Side-chain swaps in a minibinder against UPF0146 protein HA275_00930

An exposed strand flanked by loops poses a mixed chemical problem: a binder must satisfy backbone hydrogen-bonding groups while accommodating hydrophobic and charged side chains that lie close together. UPF0146 protein HA275_00930, from a Halobacteriales archaeon, presented such a site to a 91-residue minibinder. All structures and binding effects described here were computed, not measured.

Target sequence: MHSDSTTSLLSILRPFKRLVEVGIGSRFDVAHSLSENRIIVATDIHQCNPPDGVQFVLDDICDPLLDLYSKADIIYALNLPPELHQPTLNVALQVKSKFLFTTLGNDFPEIPVRIETTPGETIYWALE

Starting binder: MILIKDEDIAIVAEKLEEETAKDIIREFGREFEKQLRDKGWYLAVSPVPGDDGSKMAYLMAVKENATLEELLEVAEIFKEFLEEYERRKRQ

Structure prediction before any mutation:
Amino acid sequence: MHSDSTTSLLSILRPFKRLVEVGIGSRFDVAHSLSENRIIVATDIHQCNPPDGVQFVLDDICDPLLDLYSKADIIYALNLPPELHQPTLNVALQVKSKFLFTTLGNDFPEIPVRIETTPGETIYWALE
Amino acid sequence: MILIKDEDIAIVAEKLEEETAKDIIREFGREFEKQLRDKGWYLAVSPVPGDDGSKMAYLMAVKENATLEELLEVAEIFKEFLEEYERRKRQ
């Protein structure tokens, strides 16, 4: 019982064992589904209350606690604000993680990306 | 349209206004990306600052180890998608 967006994201993210979601906000369905048999850390600059299984940490990606990201196979962000594209890329480069994101509405990538289209999302791969 | 090929990488690129690149991705992105991927190419975009305050982007098809024949084939596919977009925009 997943939307096209959630189905597409799960299909792409399912191969990874250690994931960090940046800016989880109030949308928990992707992280919750992934947490059933893998390691998910979620971050945001505001306190959020994701379901059990998702390890939440208050963190500002512009002034990050790098240990949160250092073991990630992939960093991902849903509806990532344009001003956070480059700061998140910088973290992913430092810790040598993969990085993909989606955007809200008509926002456009502010960093170079490969485009992967799915029925539910346009996926922007910044690091593979 | 810019065509680049060396021994390692081949690129077909078009510099577009950001809004145009966004519209092309939205209208043709699944079909375009699938045709490219079926030939081993990937679709990419890279933002570029505009001279007049507008935002620009390179829309690109990229492949490692492509032959010249493959590059020319993909360049034609890319051109067809750009021409189809322009036809719709003008109607």

Residues numbered above 100 belong to the target, and all others to the binder. In the starting model, Leu43 and Val45 of the binder's third strand formed backbone hydrogen bonds with target Ile115 and Val113. Glu18, Ala21 and Lys22 of the first helix joined Val45 and fourth-strand Ala57 around target Phe108. Each trial was made from, and compared with, the best design so far, called the baseline.

Trial 1 swapped alanine 21 and lysine 22 to arginine, and the prediction placed it far below the baseline. Arg21 only grazed Phe108, Arg22 lacked the lysine's hydrogen bond to the Asn106 backbone, and Val45 and Ala57 lost contact with Phe108. A long, charged residue at position 21 probably disturbed the hydrophobic surroundings of that ring.

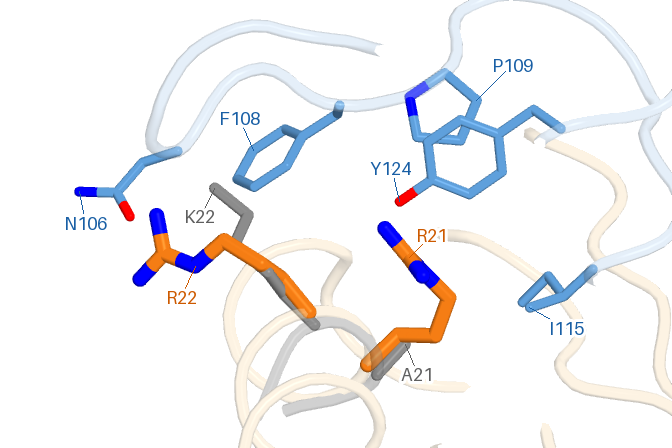
Alanine 21 and lysine 22 to arginine near target Asn106 and Phe108, with old side chains gray, new ones orange and target residues blue. Here and below, any dashes link polar atoms that lie close in one sampled model; the text follows the consensus of the predictions, so the two can differ.

Trial 2, glutamate 18 to valine with lysine 22 to methionine, was predicted to be neutral for binding. Both new residues still touched Phe108. A like-charge pairing with target Glu110 disappeared, but so did the hydrogen bond to Asn106, so the effects may have been small or offsetting.

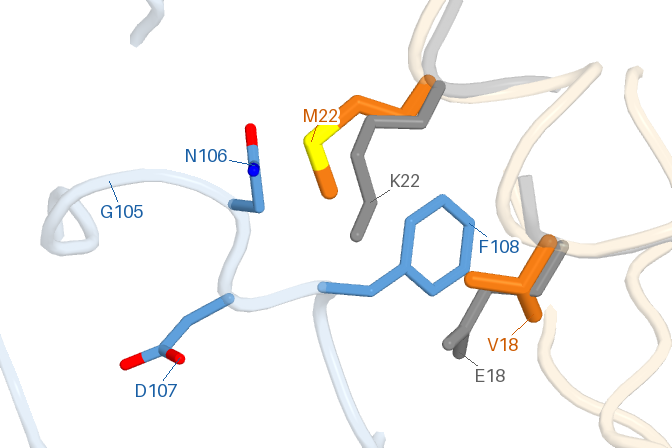
Glutamate 18 to valine and lysine 22 to methionine, near target Asn106 and Phe108.

In trial 3, with glutamate 18 to phenylalanine and alanine 21 to tryptophan, computed binding deteriorated. Both rings met Phe108 and Trp21 reached Pro109, but Val45 lost Phe108 and Lys22 no longer rested against Asn106. As in trial 1, bulk at position 21 appeared to displace existing contacts.

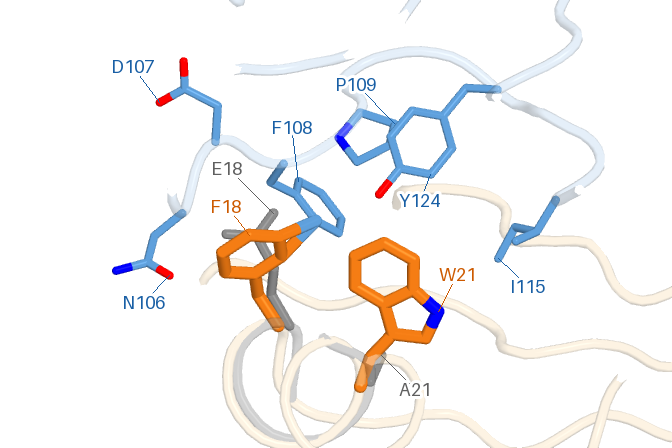
Glutamate 18 to phenylalanine and alanine 21 to tryptophan, near target Phe108 and Pro109.

Introduced in trial 4, glutamate 18 to arginine and arginine 30 to glutamate were a neutral change for predicted binding. Arg18 replaced the like-charge pairing with a salt bridge to Glu110, while Glu30, farther along the helix, largely withdrew from Thr117. The gain and loss may have cancelled.

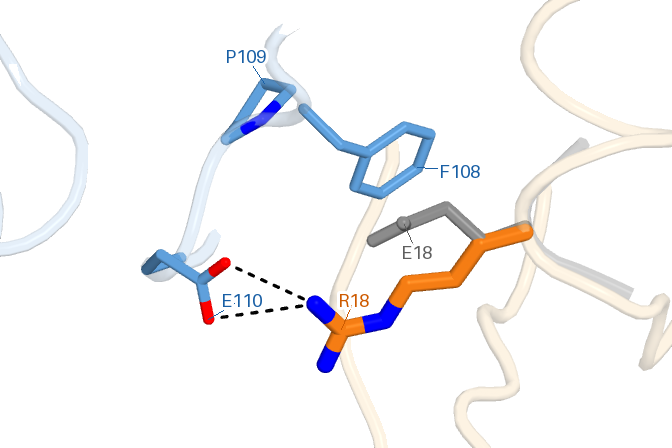
Glutamate 18 to arginine, near target Phe108 and Glu110.

For trial 5, the model estimated that arginine 30 to phenylalanine and leucine 43 to methionine did not change binding. Phe30 stayed against Thr117, and Met43 kept both the backbone bond and the packing with Ile115, as suits another flexible hydrophobic residue.

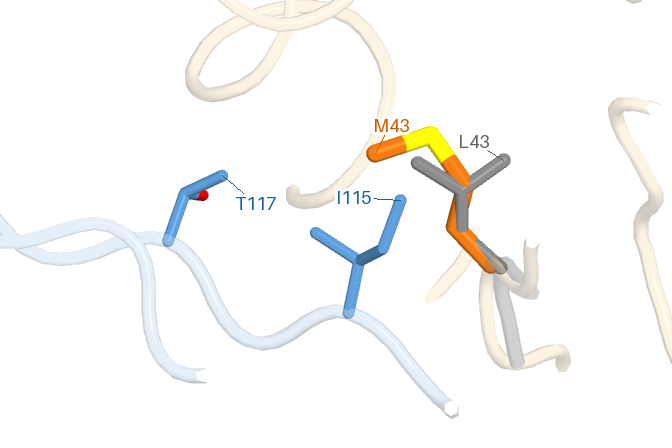
Leucine 43 to methionine, near target Ile115 and Thr117.

Trial 6 swapped leucine 43 to isoleucine and valine 45 to glutamine, and its predicted binding fell far below the baseline. The strand pairing survived, but position 45 lost Phe108 and binder Ser46 lost Pro112. A polar amide probably suited this hydrophobic patch poorly, and new hydrogen bonds from Lys22 and Glu33 did not compensate.

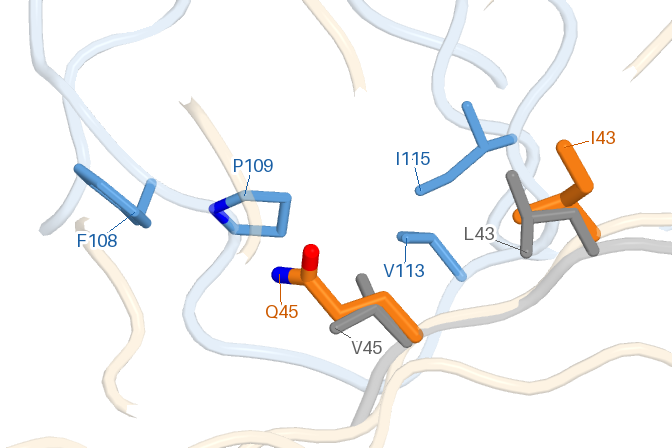
Leucine 43 to isoleucine and valine 45 to glutamine, near target Phe108, Val113 and Ile115.

Trial 7 combined isoleucine 25 to alanine, tyrosine 42 to leucine, alanine 44 to serine and alanine 57 to glycine, which greatly hurt modelled binding. Helix residue 25 now scarcely reached Ile115, and Gly57 lost Phe108, although Leu42 and Ser44 both touched Arg114. Reduced cover over the target's hydrophobic side chains was a plausible cause.

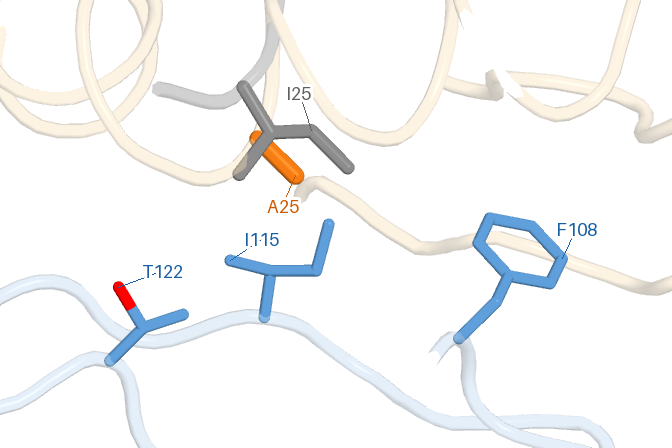
Isoleucine 25 to alanine, near target Phe108, Ile115 and Thr122.

In trial 8, with tyrosine 42 to phenylalanine and valine 45 to alanine, predicted binding remained unchanged. Phe42 lay against Arg114 without needing the hydroxyl. Ala45 kept the backbone bond to Val113 but gave up packing with Phe108 and Ile115, suggesting that lost contact at position 45 did not by itself explain trial 6.

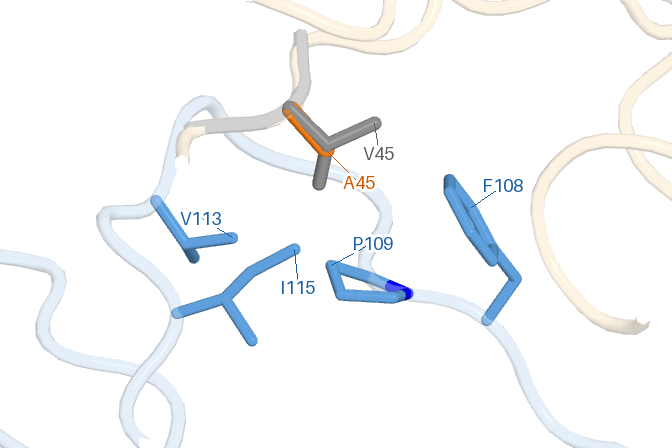
Valine 45 to alanine, near target Phe108, Val113 and Ile115.

Introduced in trial 9, lysine 22 to glutamine and leucine 43 to glutamine were neutral for computed binding. Gln22 hydrogen-bonded to the backbones of Asn106 and Asp107, and Gln43 preserved the contacts with Ile115. Position 43 may have tolerated this because its hydrogen bond came from the main chain.

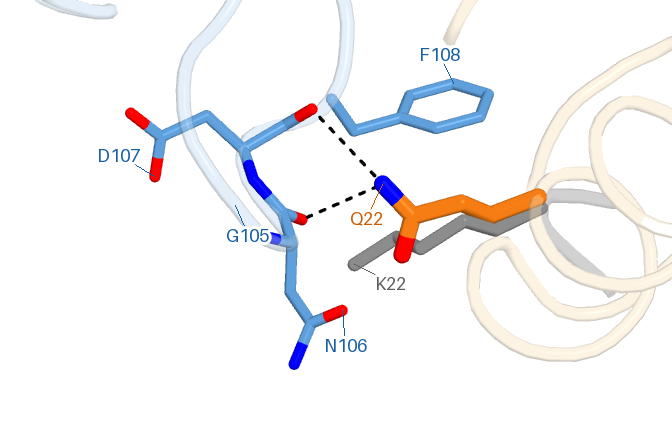
Lysine 22 to glutamine, near target Asn106, Asp107 and Phe108.

Trial 10 swapped lysine 22 to asparagine, arginine 30 to glutamate, alanine 57 to leucine and isoleucine 77 to alanine, and the model estimated diminished binding. The shorter Asn22 lost Asn106, and Glu30 only brushed Thr117. Leu57 touched Phe108 while Ala21 lost it, which suggested crowding. Position 77, in the second helix, made no stable target contact before or after.

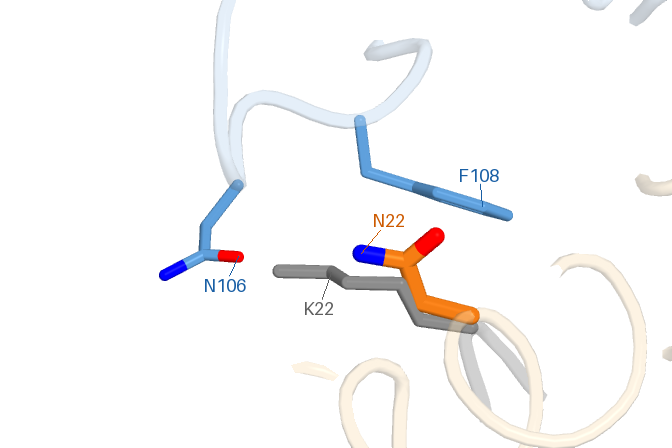
Lysine 22 to asparagine, near target Asn106 and Phe108.

Trial 11 combined glutamate 18 to tyrosine, glutamate 33 to methionine, lysine 55 to tyrosine and alanine 57 to leucine, and the prediction placed it far below the baseline. Tyr18 gained hydrogen bonds to the target backbone, but helix residue 33 lost its hydrogen bond to Thr117 and strand residue 55 its salt bridge to Glu110. Leu57 again coincided with Ala21 leaving Phe108, so both crowding and polar losses may have contributed.

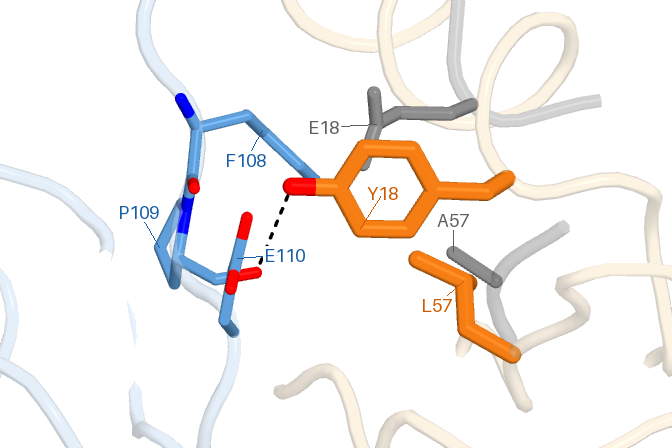
Glutamate 18 to tyrosine and alanine 57 to leucine, near target Phe108, Pro109 and Glu110.

Trial 12 comprised glutamate 18 to arginine, aspartate 23 to glutamate, glycine 29 to alanine and phenylalanine 32 to leucine. It helped predicted binding, and all four swaps entered the baseline. Arg18 formed the salt bridge with Glu110, and Ile25 gained contact with Phe108 and Tyr124. Positions 23 and 32 had no stable target contact, and position 29 still only skimmed Thr117. Since Arg18 had also featured in neutral trial 4, it could not take sole credit; replacing glycine with alanine may have steadied the helix.

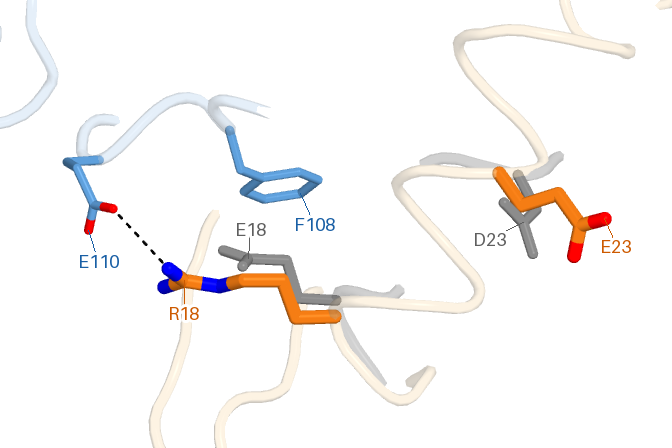
Glutamate 18 to arginine and aspartate 23 to glutamate, shown with target Phe108 and Glu110.

In trial 13, with arginine 26 to lysine, arginine 30 to phenylalanine, glutamate 33 to arginine and tyrosine 42 to alanine, computed binding deteriorated sharply. Lys26 lacked the arginine's hydrogen bond to Asn106, and Arg33 bonded to the backbone of Thr117 instead of its side chain. Ala42 still touched Arg114, though with less surface to offer. Phe30 had been tolerated in trial 5, making the other swaps likelier causes.

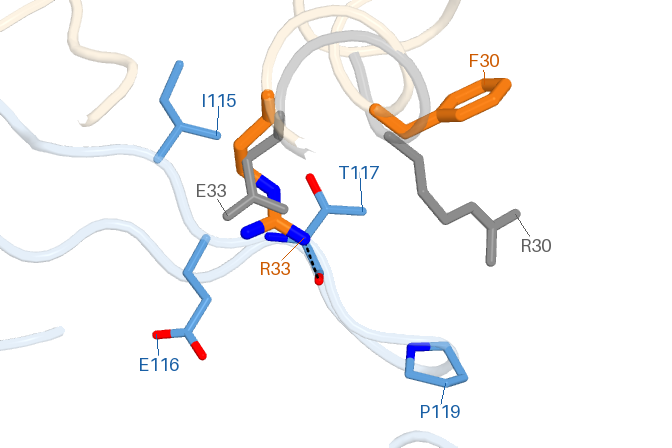
Arginine 30 to phenylalanine and glutamate 33 to arginine, near target Glu116, Thr117 and Pro119.

Introduced in trial 14, isoleucine 25 to glutamine, alanine 29 to methionine, glutamate 33 to alanine and leucine 43 to arginine were a major setback for predicted binding. The variant could not be placed reliably on the target, so its contacts were unknown. Removing both the hydrophobic Ile25 and the hydrogen-bonding Glu33 was one possible explanation.

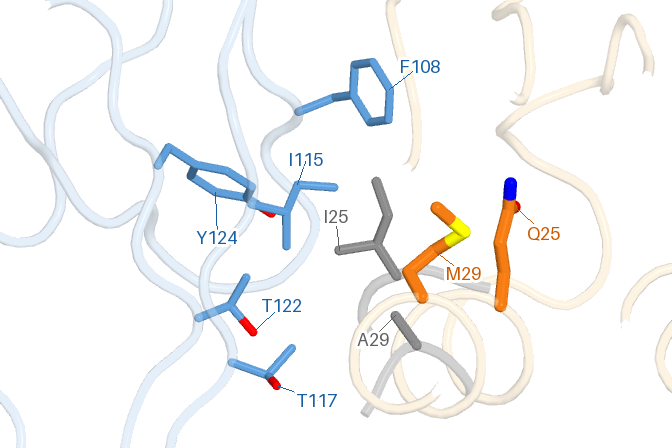
Isoleucine 25 to glutamine and alanine 29 to methionine, overlaid on the baseline pose near target Phe108, Ile115 and Thr117.

For trial 15, the model estimated that isoleucine 2 to glutamate and alanine 44 to leucine boosted binding, and both were carried forward. Ala44 had hardly reached the target strand, whereas Leu44 lay against Arg114, whose hydrocarbon stem can suit a nonpolar partner. Glu33 added contact with Glu116 and a bond to the Thr117 backbone, while Ile25 lost Tyr124. Position 2, in the first strand, stayed outside the interface, so Leu44 was the likelier contributor, though it was not tested alone.

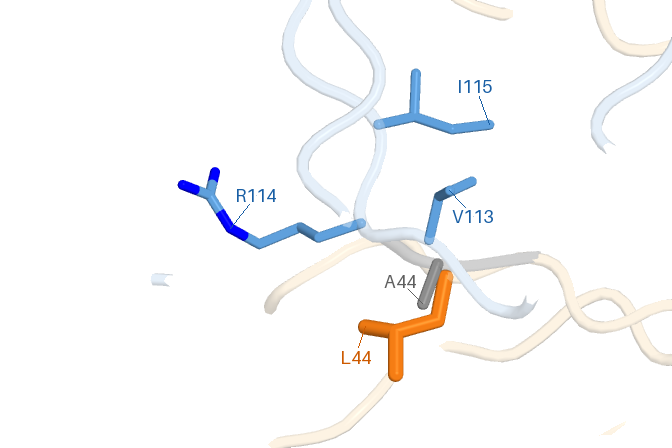
Alanine 44 to leucine, near target Val113, Arg114 and Ile115.

Trial 16 swapped isoleucine 25 and arginine 30 to phenylalanine, leucine 43 to tyrosine and leucine 44 to aspartate, and the prediction put it far below the baseline. No dependable arrangement of the complex emerged to explain this. The rings may have overfilled the space around Ile115, and aspartate removed the nonpolar surface that had met Arg114.

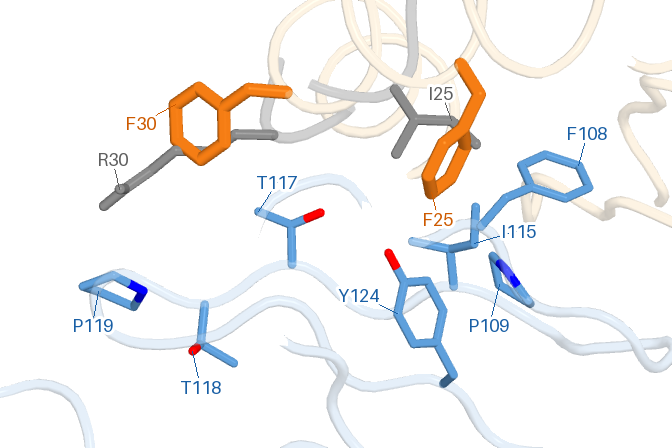
Isoleucine 25 and arginine 30 to phenylalanine, shown with target Phe108, Ile115 and Thr117.

Trial 17, glutamate 33 to glutamine with proline 47 to alanine, severely hurt predicted binding. Gln33 kept the bond to the Thr117 backbone but lost the one to its hydroxyl, along with the packing against Glu116 and Thr117. In the third strand, Ala47 touched Phe108 instead of Glu110 and Ile111. Losing either the carboxylate or the rigid proline ring could have been responsible.

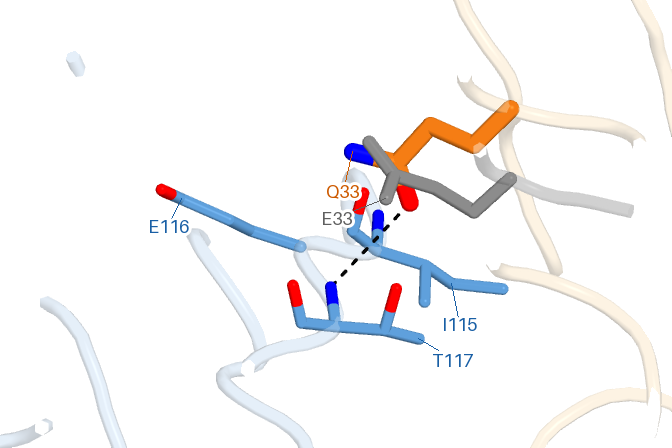
Glutamate 33 to glutamine, near target Ile115, Glu116 and Thr117.

The best design was that of trial 15, which differed from the start by Glu2, Arg18, Glu23, Ala29, Leu32 and Leu44. Its predicted binding was far better than that of the starting binder, and its interface was modelled with confidence.

Final binder: MELIKDEDIAIVAEKLERETAKEIIREFARELEKQLRDKGWYLLVSPVPGDDGSKMAYLMAVKENATLEELLEVAEIFKEFLEEYERRKRQ

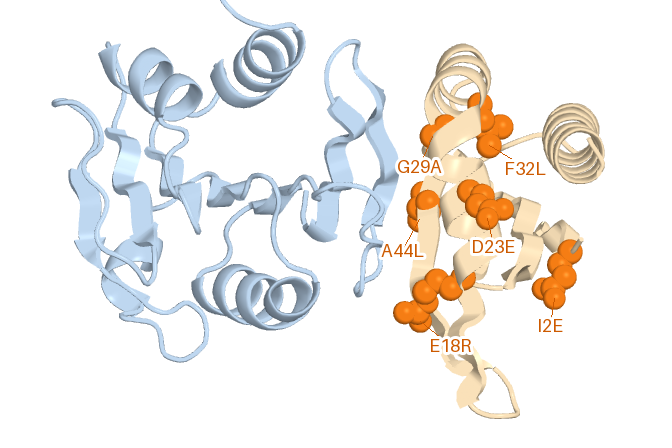
The final complex, with the target pale blue, the binder pale orange and side chains that differ from the start as orange spheres.

Overall, the predictions favored a binder that paired its backbone at positions 43 and 45 with target Ile115 and Val113, and surrounded Phe108 with small residues at 21 and 57 and a medium-sized hydrophobic one at 25. Around this core they favored arginine at 18 facing Glu110, a side chain at 22 long enough to reach Asn106, glutamate at 33 bonding to Thr117, proline at 47 against Glu110 and Ile111, and an aromatic residue at 42 with leucine at 44 against Arg114. Position 30 tolerated varied chemistry, position 43 accepted methionine or glutamine, and position 45 accepted alanine. Because every trial combined swaps, these preferences remained inferences. The predictions disfavored designs with added bulk at 21 or 57, glutamine at 45, or a replacement for Ile25 or Glu33.